# Nanobody substitutions against PemK

The target is the growth inhibitor PemK from Bacillaceae.

Target sequence: MEPGHIYRLDFPYEFGQGYKNRPVLIIVVNTDYGKAVGLKITGNGDYEFREEIKNSPDSNLTKQSFVQYDRYSYFDNQALTPVGKLSEDDFKNIVHLFLQYHQL

Starting nanobody, numbered sequentially along the chain: QVQLVESGGGLVQSGDSLRLSCTASGRISSFFVVGWYRQAPGKRRELVADIAVGDVTNYADSVKGRFTISRDNTKDTVYLQMNSLKPEDTAVYYCNARYLFGPEQYWGKGTQVTVSS

The two are predicted to dock like this:
């Protein structure tokens, strides 16, 4: 896995049990612990803390998409083929919002 | 355990430039934020600049436009380019690195920067 890349992963539901396979943006990979941190990507922007992916021609997302930056999940670092990637500008914007929300 | 080693400090005159380096014994790209702090005698340690994943940078107001932080992941090194140095920049400069979560921070031993008038 690589930061700024999008993978299809099982992301846990916010409430209740279970997972949904969906696009997930990887923001950091800790190779020493074999873990990655990912943010949910969704087509629904009507909720708080969802930021539109504005100009990422290599994302390979087929519709208007949003990154939810107030929540994250852990994943095992794996040699997976990405769906696509964010542009540097879009990724920088998401990381900036994440840093602000989590006071990092 | 990761170790951070600073280098590039020294004695310079006002208006001079220095470049500090911070080299990690582990992968610098595994940290969420890597940065530089400084402490002058009798003062609190203060943030100078940091760099997060995606090369998101942050600068203290006192150094904006004069200092530039950068990262080279192939060398596991973060740099602080310090231009137009002033006597008030005199301090010990510390490298700091943090993972996204957990209490663990790593600090270097520091490098002295002294700017004479």
């Amino acid at each position: 896995m690589e930061p700024g890349h999008i993978y299809r992963l099982d992301f846990p539901y916010e409430f209740g049990q279970g997972y949904k396979n969906r696009p997930v943006l990887i923001i950091v990979v800790n190779t020493d612990y074999g873990k990655a941190v990912g943010l949910k990507i969704t087509g629904n922007g009507d909720y708080e803390f969802r930021e539109e992916i504005k100009n990422s021609p290599d994302s390979n997302l087929t519709k208007q998409s949003f990154v939810q930056y107030d929540r994250y999940s852990y994943f095992d670092n794996q040699a997976l083929t990405p769906v696509g990637k964010l542009s540097e500008d879009d990724f920088k914007n998401i990381v900036h919002l994440f840093l602000q929300y989590h006071q990092l | 355990q990761v170790q951070l080693v600073e280098s590039g400090g020294g004695l310079v005159q006002s208006g001079d430039s220095l470049r500090l380096s911070c080299t990690a014994s582990g992968r610098i790209s595994s940290f969420f934020v890597v940065g530089w702090y400084r402490q002058a005698p009798g003062k609190r340690r203060e943030l100078v600049a940091d760099i997060a994943v995606g090369d998101v940078t942050n600068y203290a107001d006192s150094v904006k436009g004069r200092f530039t932080i950068s990262r080279d992941n192939t060398k596991d090194t973060v740099y602080l380019q310090m231009n137009s140095l002033k006597p008030e920049d005199t301090a010990v400069y510390y490298c700091n690195a943090r993972y996204l979560f957990g209490p663990e921070q790593y600090w270097g031993k520091g490098t002295q920067v002294t700017v004479s008038s």

Nothing here has been measured: every structure and every outcome is a computed prediction.

## CDR1 and its CDR2 neighbour

Round 1 makes S30→N in CDR1, where the serine rests against the target's N30 and hydrogen-bonds to its T31, including the backbone. With this substitution the modelled complex is tighter, and the variant becomes the current lead. The asparagine keeps those interactions, packs on target T31 and adds a hydrogen bond to D32. Its amide probably reaches further along this polar loop than a hydroxyl can.

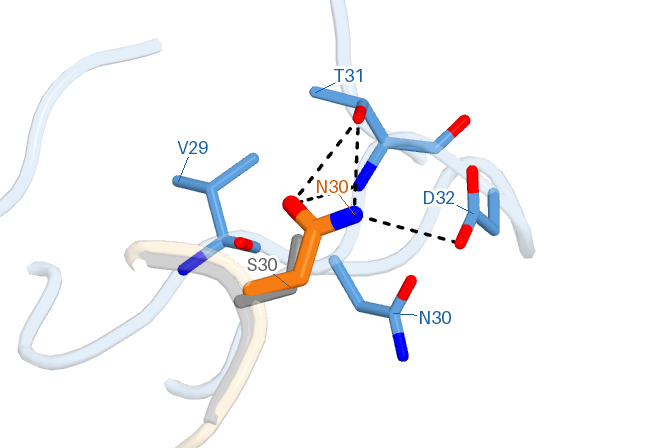
S30→N beside target N30, T31 and D32, with the old side chain gray, the new one orange and the target's residues blue. Each close-up shows one of several predicted models, with close polar atoms joined by dashes; the discussion ignores those that don't recur across predictions.

Round 2 tries G54→F in CDR2, at a glycine that only grazes the target's F91 and K92. This binder is predicted to be much weaker than the current lead. It has no reliable pose, so I can only suspect that the ring lacks room or that the loop needs glycine's flexibility.

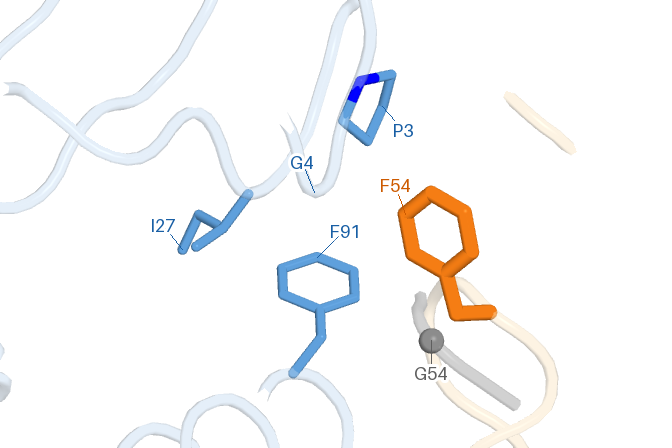
G54→F with target P3, I27 and F91.

Round 3 makes S29→N in CDR1, where the serine brushes target V28 and V29. Predicted affinity is similar, and the serine stays. Asparagine adds only a glancing contact with target P3, apparently too little to matter.

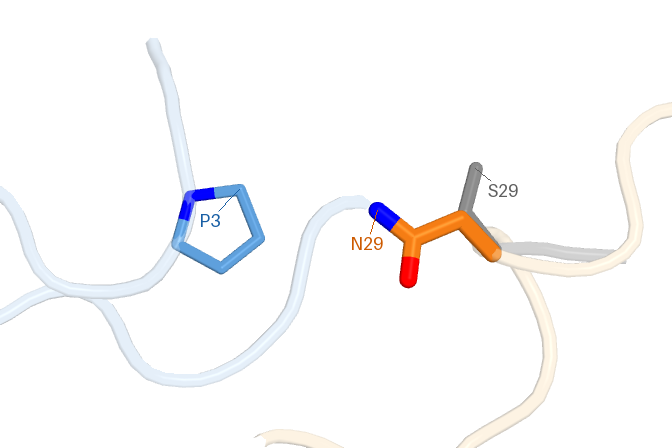
S29→N near target P3.

Round 4 is F32→L, at a CDR1 ring that packs on the target's hydrophobic V28, F98, L99 and L104. The prediction is an improvement, and we carry it forward. Leucine retains target L99 and L104. Elsewhere, binder L100 gains target Y72 while binder A52 loses target L99. The smaller side chain may let neighbouring CDR3 settle better, even though it touches less itself.

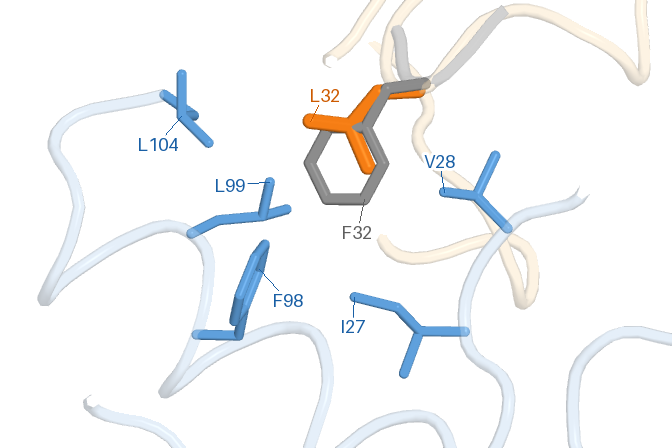
F32→L among target V28, F98, L99 and L104.

## The target's Y33 loop and helical face

Round 5 introduces E104→P in CDR3, where the glutamate barely reaches target Y33. The modelled complex is about as tight as before, and the current lead stands. Proline makes no lasting contact with the target, which suggests this position contributes little.

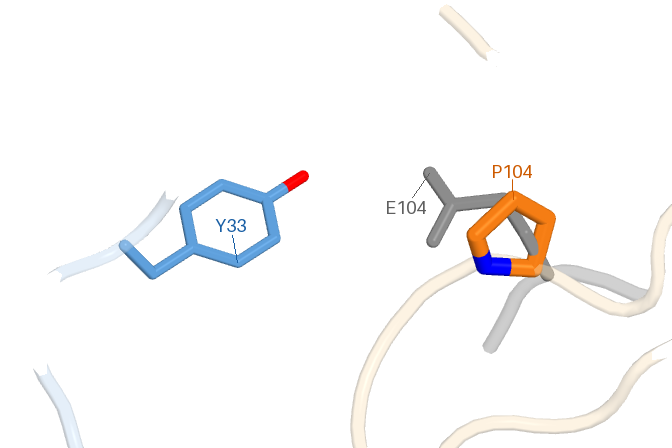
E104→P near target Y33.

Round 6 makes V56→Q in CDR2. The valine lies against K92, V95 and H96 on a target helix. The glutamine binder comes out far weaker in the prediction and is dropped. Of those contacts only H96 survives. Binder V53 picks up target P3 and I27, and binder Y99 loses target N30, so the nanobody seems to shift. A flexible polar side chain is probably a poor replacement for valine's compact nonpolar surface.

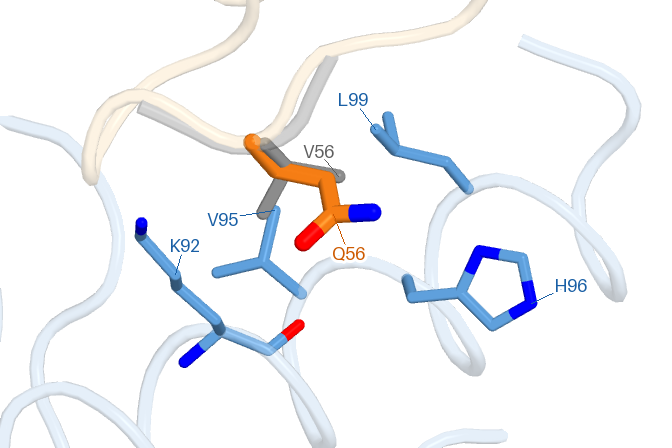
V56→Q against target K92, V95, H96 and L99.

Round 7 combines V53→Y/Y99→I. In CDR2, V53 packs on target V28 and V95, and in CDR3, Y99 packs on target N30. Predicted affinity is much lower than the current lead's, and neither is kept. No trustworthy pose emerges. Tyrosine could crowd the space between the two target valines, but the pair doesn't tell us which substitution is responsible.

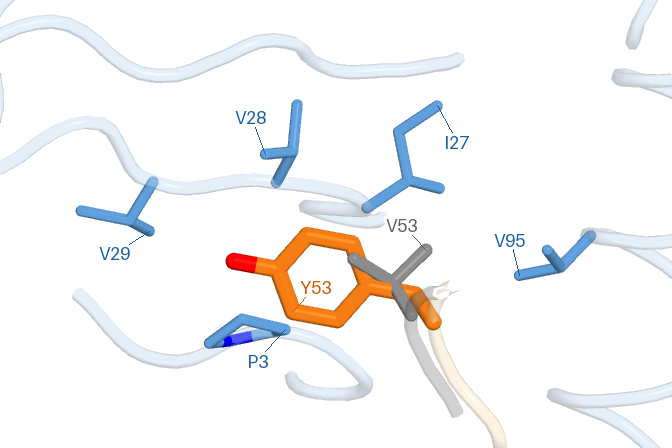
V53→Y with target I27, V28, V29 and V95.

## Around the target's N30 and its flanking surfaces

Round 8 tries N30→Q/L32→F in CDR1. The binder's asparagine packs on target N30 and hydrogen-bonds to T31, while its leucine touches target L99 and L104. The pair is a large predicted setback and is discarded. Glutamine still bonds to target T31 but trades that residue's backbone for the backbone of D32. Phenylalanine regains target V28 and F98, and binder L100 loses target Y72. That mirrors round 4, so the ring plausibly bears some blame, although glutamine's share is unknown.

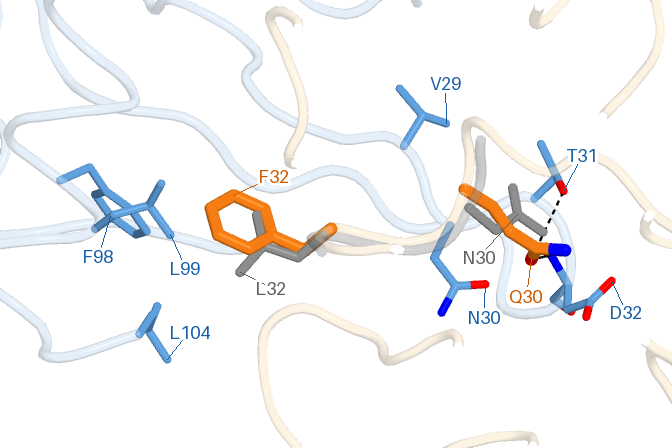
N30→Q/L32→F with target N30, T31, D32, F98, L99 and L104.

Round 9 makes Y99→T, at the CDR3 tyrosine resting on target N30. With threonine the complex is predicted to be tighter, and this becomes the current lead. The new side chain hardly touches target N30, but binder F101 now packs on target V28. My reading is that removing the ring lets CDR3 seat more snugly.

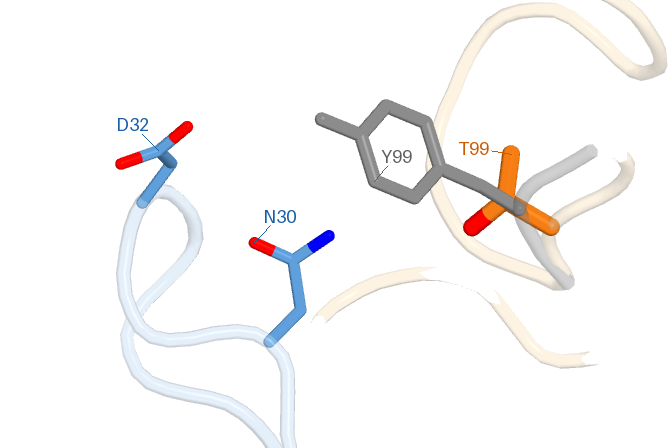
Y99→T near target N30 and D32.

Round 10 pairs V56→P/P103→F. The valine covers target K92, V95 and H96, and the CDR3 proline just skims target Y33. This binder is modelled as much weaker, so the current lead holds. The new proline loses target H96, and the phenylalanine still only skims Y33. Adding one proline and removing another could reshape either loop, and I can't separate the effects.

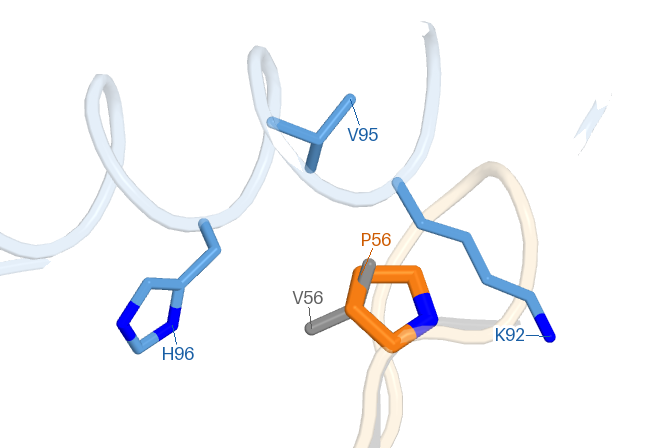
V56→P against target K92, V95 and H96.

Round 11 is F31→W, at a CDR1 residue in marginal contact with target V28. Predicted affinity is lower, and phenylalanine stays. Tryptophan is no more engaged, though binder L32 gains target F98 and the backbone of binder F101 gains a hydrogen bond to target Y33. These contacts don't explain the loss.

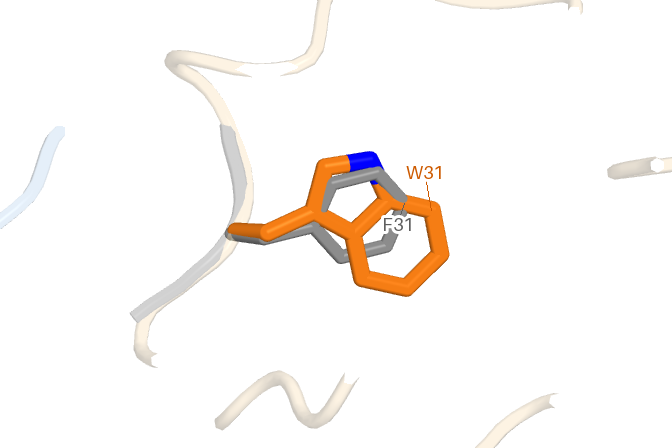
F31→W, with no target residue close enough to draw.

## CDR3 on the target's strands, and the surrounding rim

Round 12 combines A52→L/L100→D. The CDR2 alanine lightly touches target V95 and L99. The CDR3 leucine packs on target V37, Y72 and F98, and its backbone hydrogen-bonds to target Y74. The calculation shows a severe setback, and both are dropped. The pose is too uncertain to read. Burying a carboxylate in that hydrophobic site should be costly, but the added bulk at binder position 52 may also contribute.

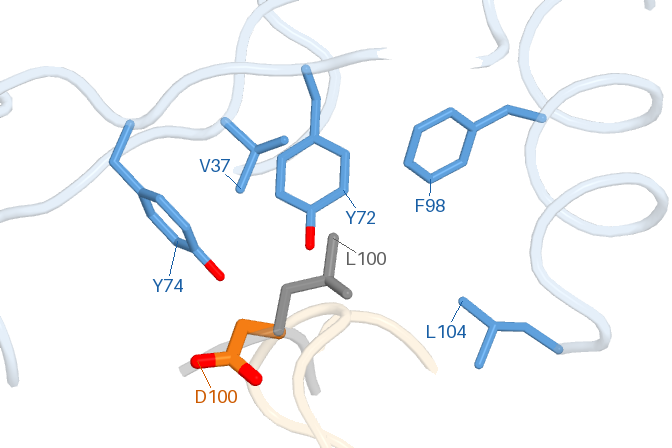
L100→D among target V37, Y72, Y74, F98 and L104.

Round 13 makes F31→L/F101→I. Binder F31 grazes target V28, whereas F101 in CDR3 spreads over target V28, N30, Y33, K35, A36, V37 and Y74. With both introduced, the modelled complex is tighter, and they enter the current lead. L31 remains peripheral, and I101 keeps all of the ring's partners except V28. Binder R98 and L100 both gain target L104, while binder R27 loses its packing on target T31. Smaller side chains may allow a closer fit, but neither substitution can be credited alone.

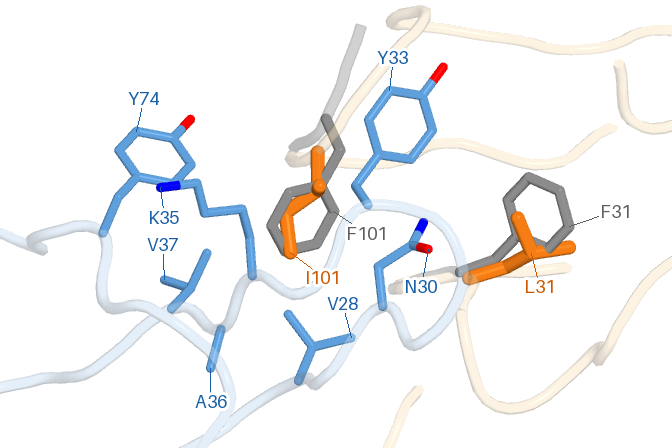
F31→L/F101→I with target V28, N30, Y33, K35, V37 and Y74.

Round 14 tries R27→K in CDR1, where the arginine now barely meets target T31. The lysine binder is predicted to be comparable, and arginine is retained. The contact stays faint and the charge is unchanged, which probably explains the indifference.

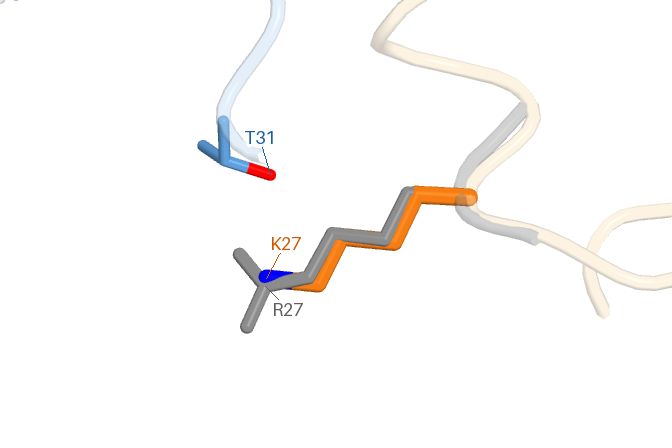
R27→K near target T31.

Round 15 returns to G54→F on the current lead, where the glycine still grazes target F91 and K92. Predicted affinity is lower, and glycine stays. This time there is a pose, with the ring packing on target E88, F91 and K92, while binder V53 swaps target V28 for F91. The ring may win its contacts by displacing its neighbour, consistent with the poor fit suspected in round 2.

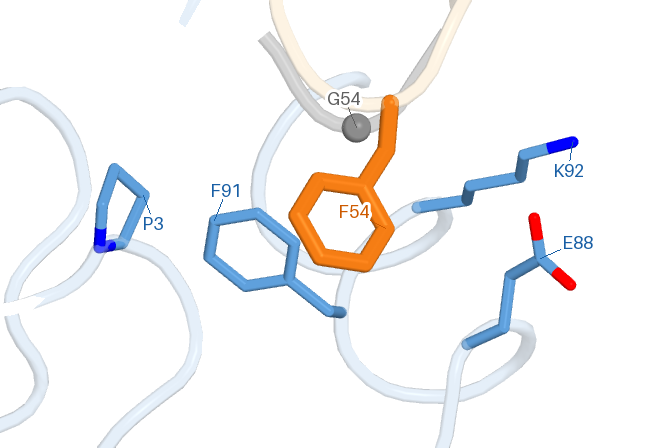
G54→F against target E88, F91 and K92.

Round 16 pairs S29→R/G102→S. The serine brushes target V28 and V29, and the CDR3 glycine brushes target Y33. Together they are a major predicted setback and are not kept. Arginine remains on the fringe, and the new serine packs on target Y33. The contacts offer no clear cause, though losing glycine could strain the loop next to binder I101.

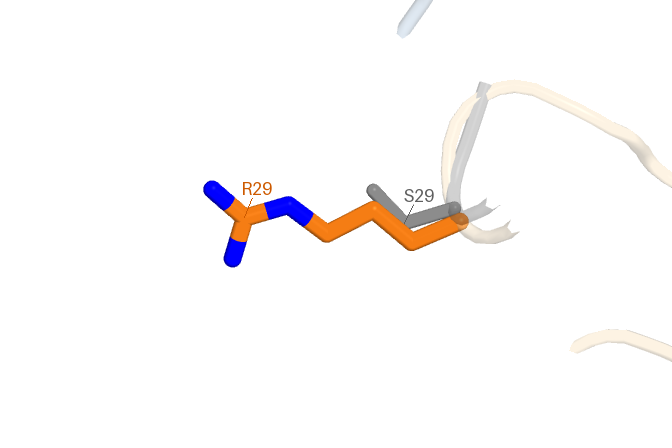
S29→R, with no target residue near enough to be shown.

Round 17 makes I101→L, where the isoleucine packs on target N30, Y33, K35, A36, V37 and Y74. With leucine the predicted complex is weaker, so isoleucine stays. The contact with target Y33 disappears and the rest remain. Because the two residues are isomers, the difference probably lies in shape, with branching near the backbone suiting this site.

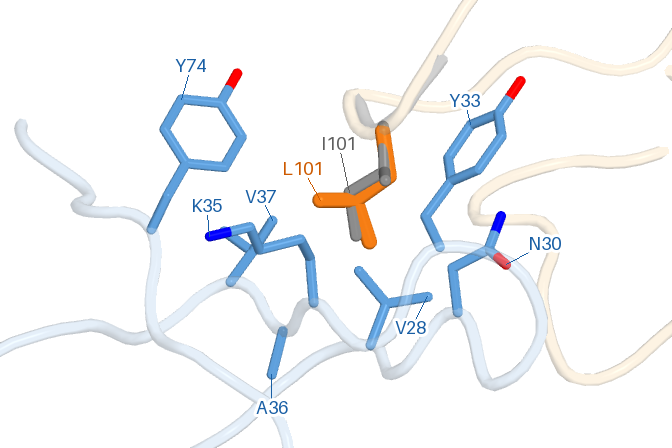
I101→L with target N30, Y33, K35, A36, V37 and Y74.

## What PemK wants from a binder

The best design is the one from round 13, carrying S30→N/F31→L/F32→L/Y99→T/F101→I. It is predicted to bind far better than the starting nanobody, with a confidently modelled interface.

Final sequence: QVQLVESGGGLVQSGDSLRLSCTASGRISNLLVVGWYRQAPGKRRELVADIAVGDVTNYADSVKGRFTISRDNTKDTVYLQMNSLKPEDTAVYYCNARTLIGPEQYWGKGTQVTVSS

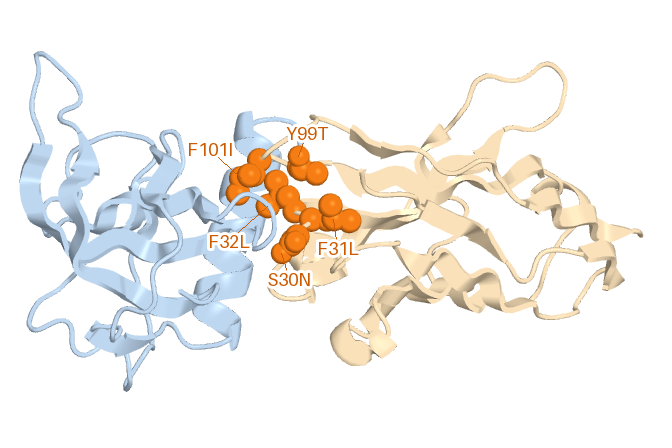
The whole final complex, with the target pale blue, the binder pale orange and the side chains that differ from the start as orange spheres.

The predictions favor one polar anchor beside a broad surface of aliphatic side chains. The anchor is asparagine at binder position 30, hydrogen-bonding to target N30 and T31. Binder L32 covers target V28, L99 and L104 in the final model, with binder V33 also on L99 and binder R98 on L104. In CDR2, the compact valines at 53 and 56 lie on the target helix around V95.

In CDR3, the models favor leucine at 100, against target V37, Y72, F98 and L104, with its backbone bonded to Y74. At 101 they prefer isoleucine to leucine for the patch spanning target Y33 to V37, and at 99 they prefer a small threonine to tyrosine.

The predictions argue against phenylalanine at binder positions 32 and 54, tryptophan at 31 and glutamine at 56. Charge at 100, bulk at 52 or 53, proline at 56 and loss of glycine at 102 are also suspect, though each was seen only in a pair. The single substitutions at binder positions 27, 29 and 104 change little. On this surface, a side chain that fits and leaves its neighbours well seated appears to matter more than one that touches more of the target.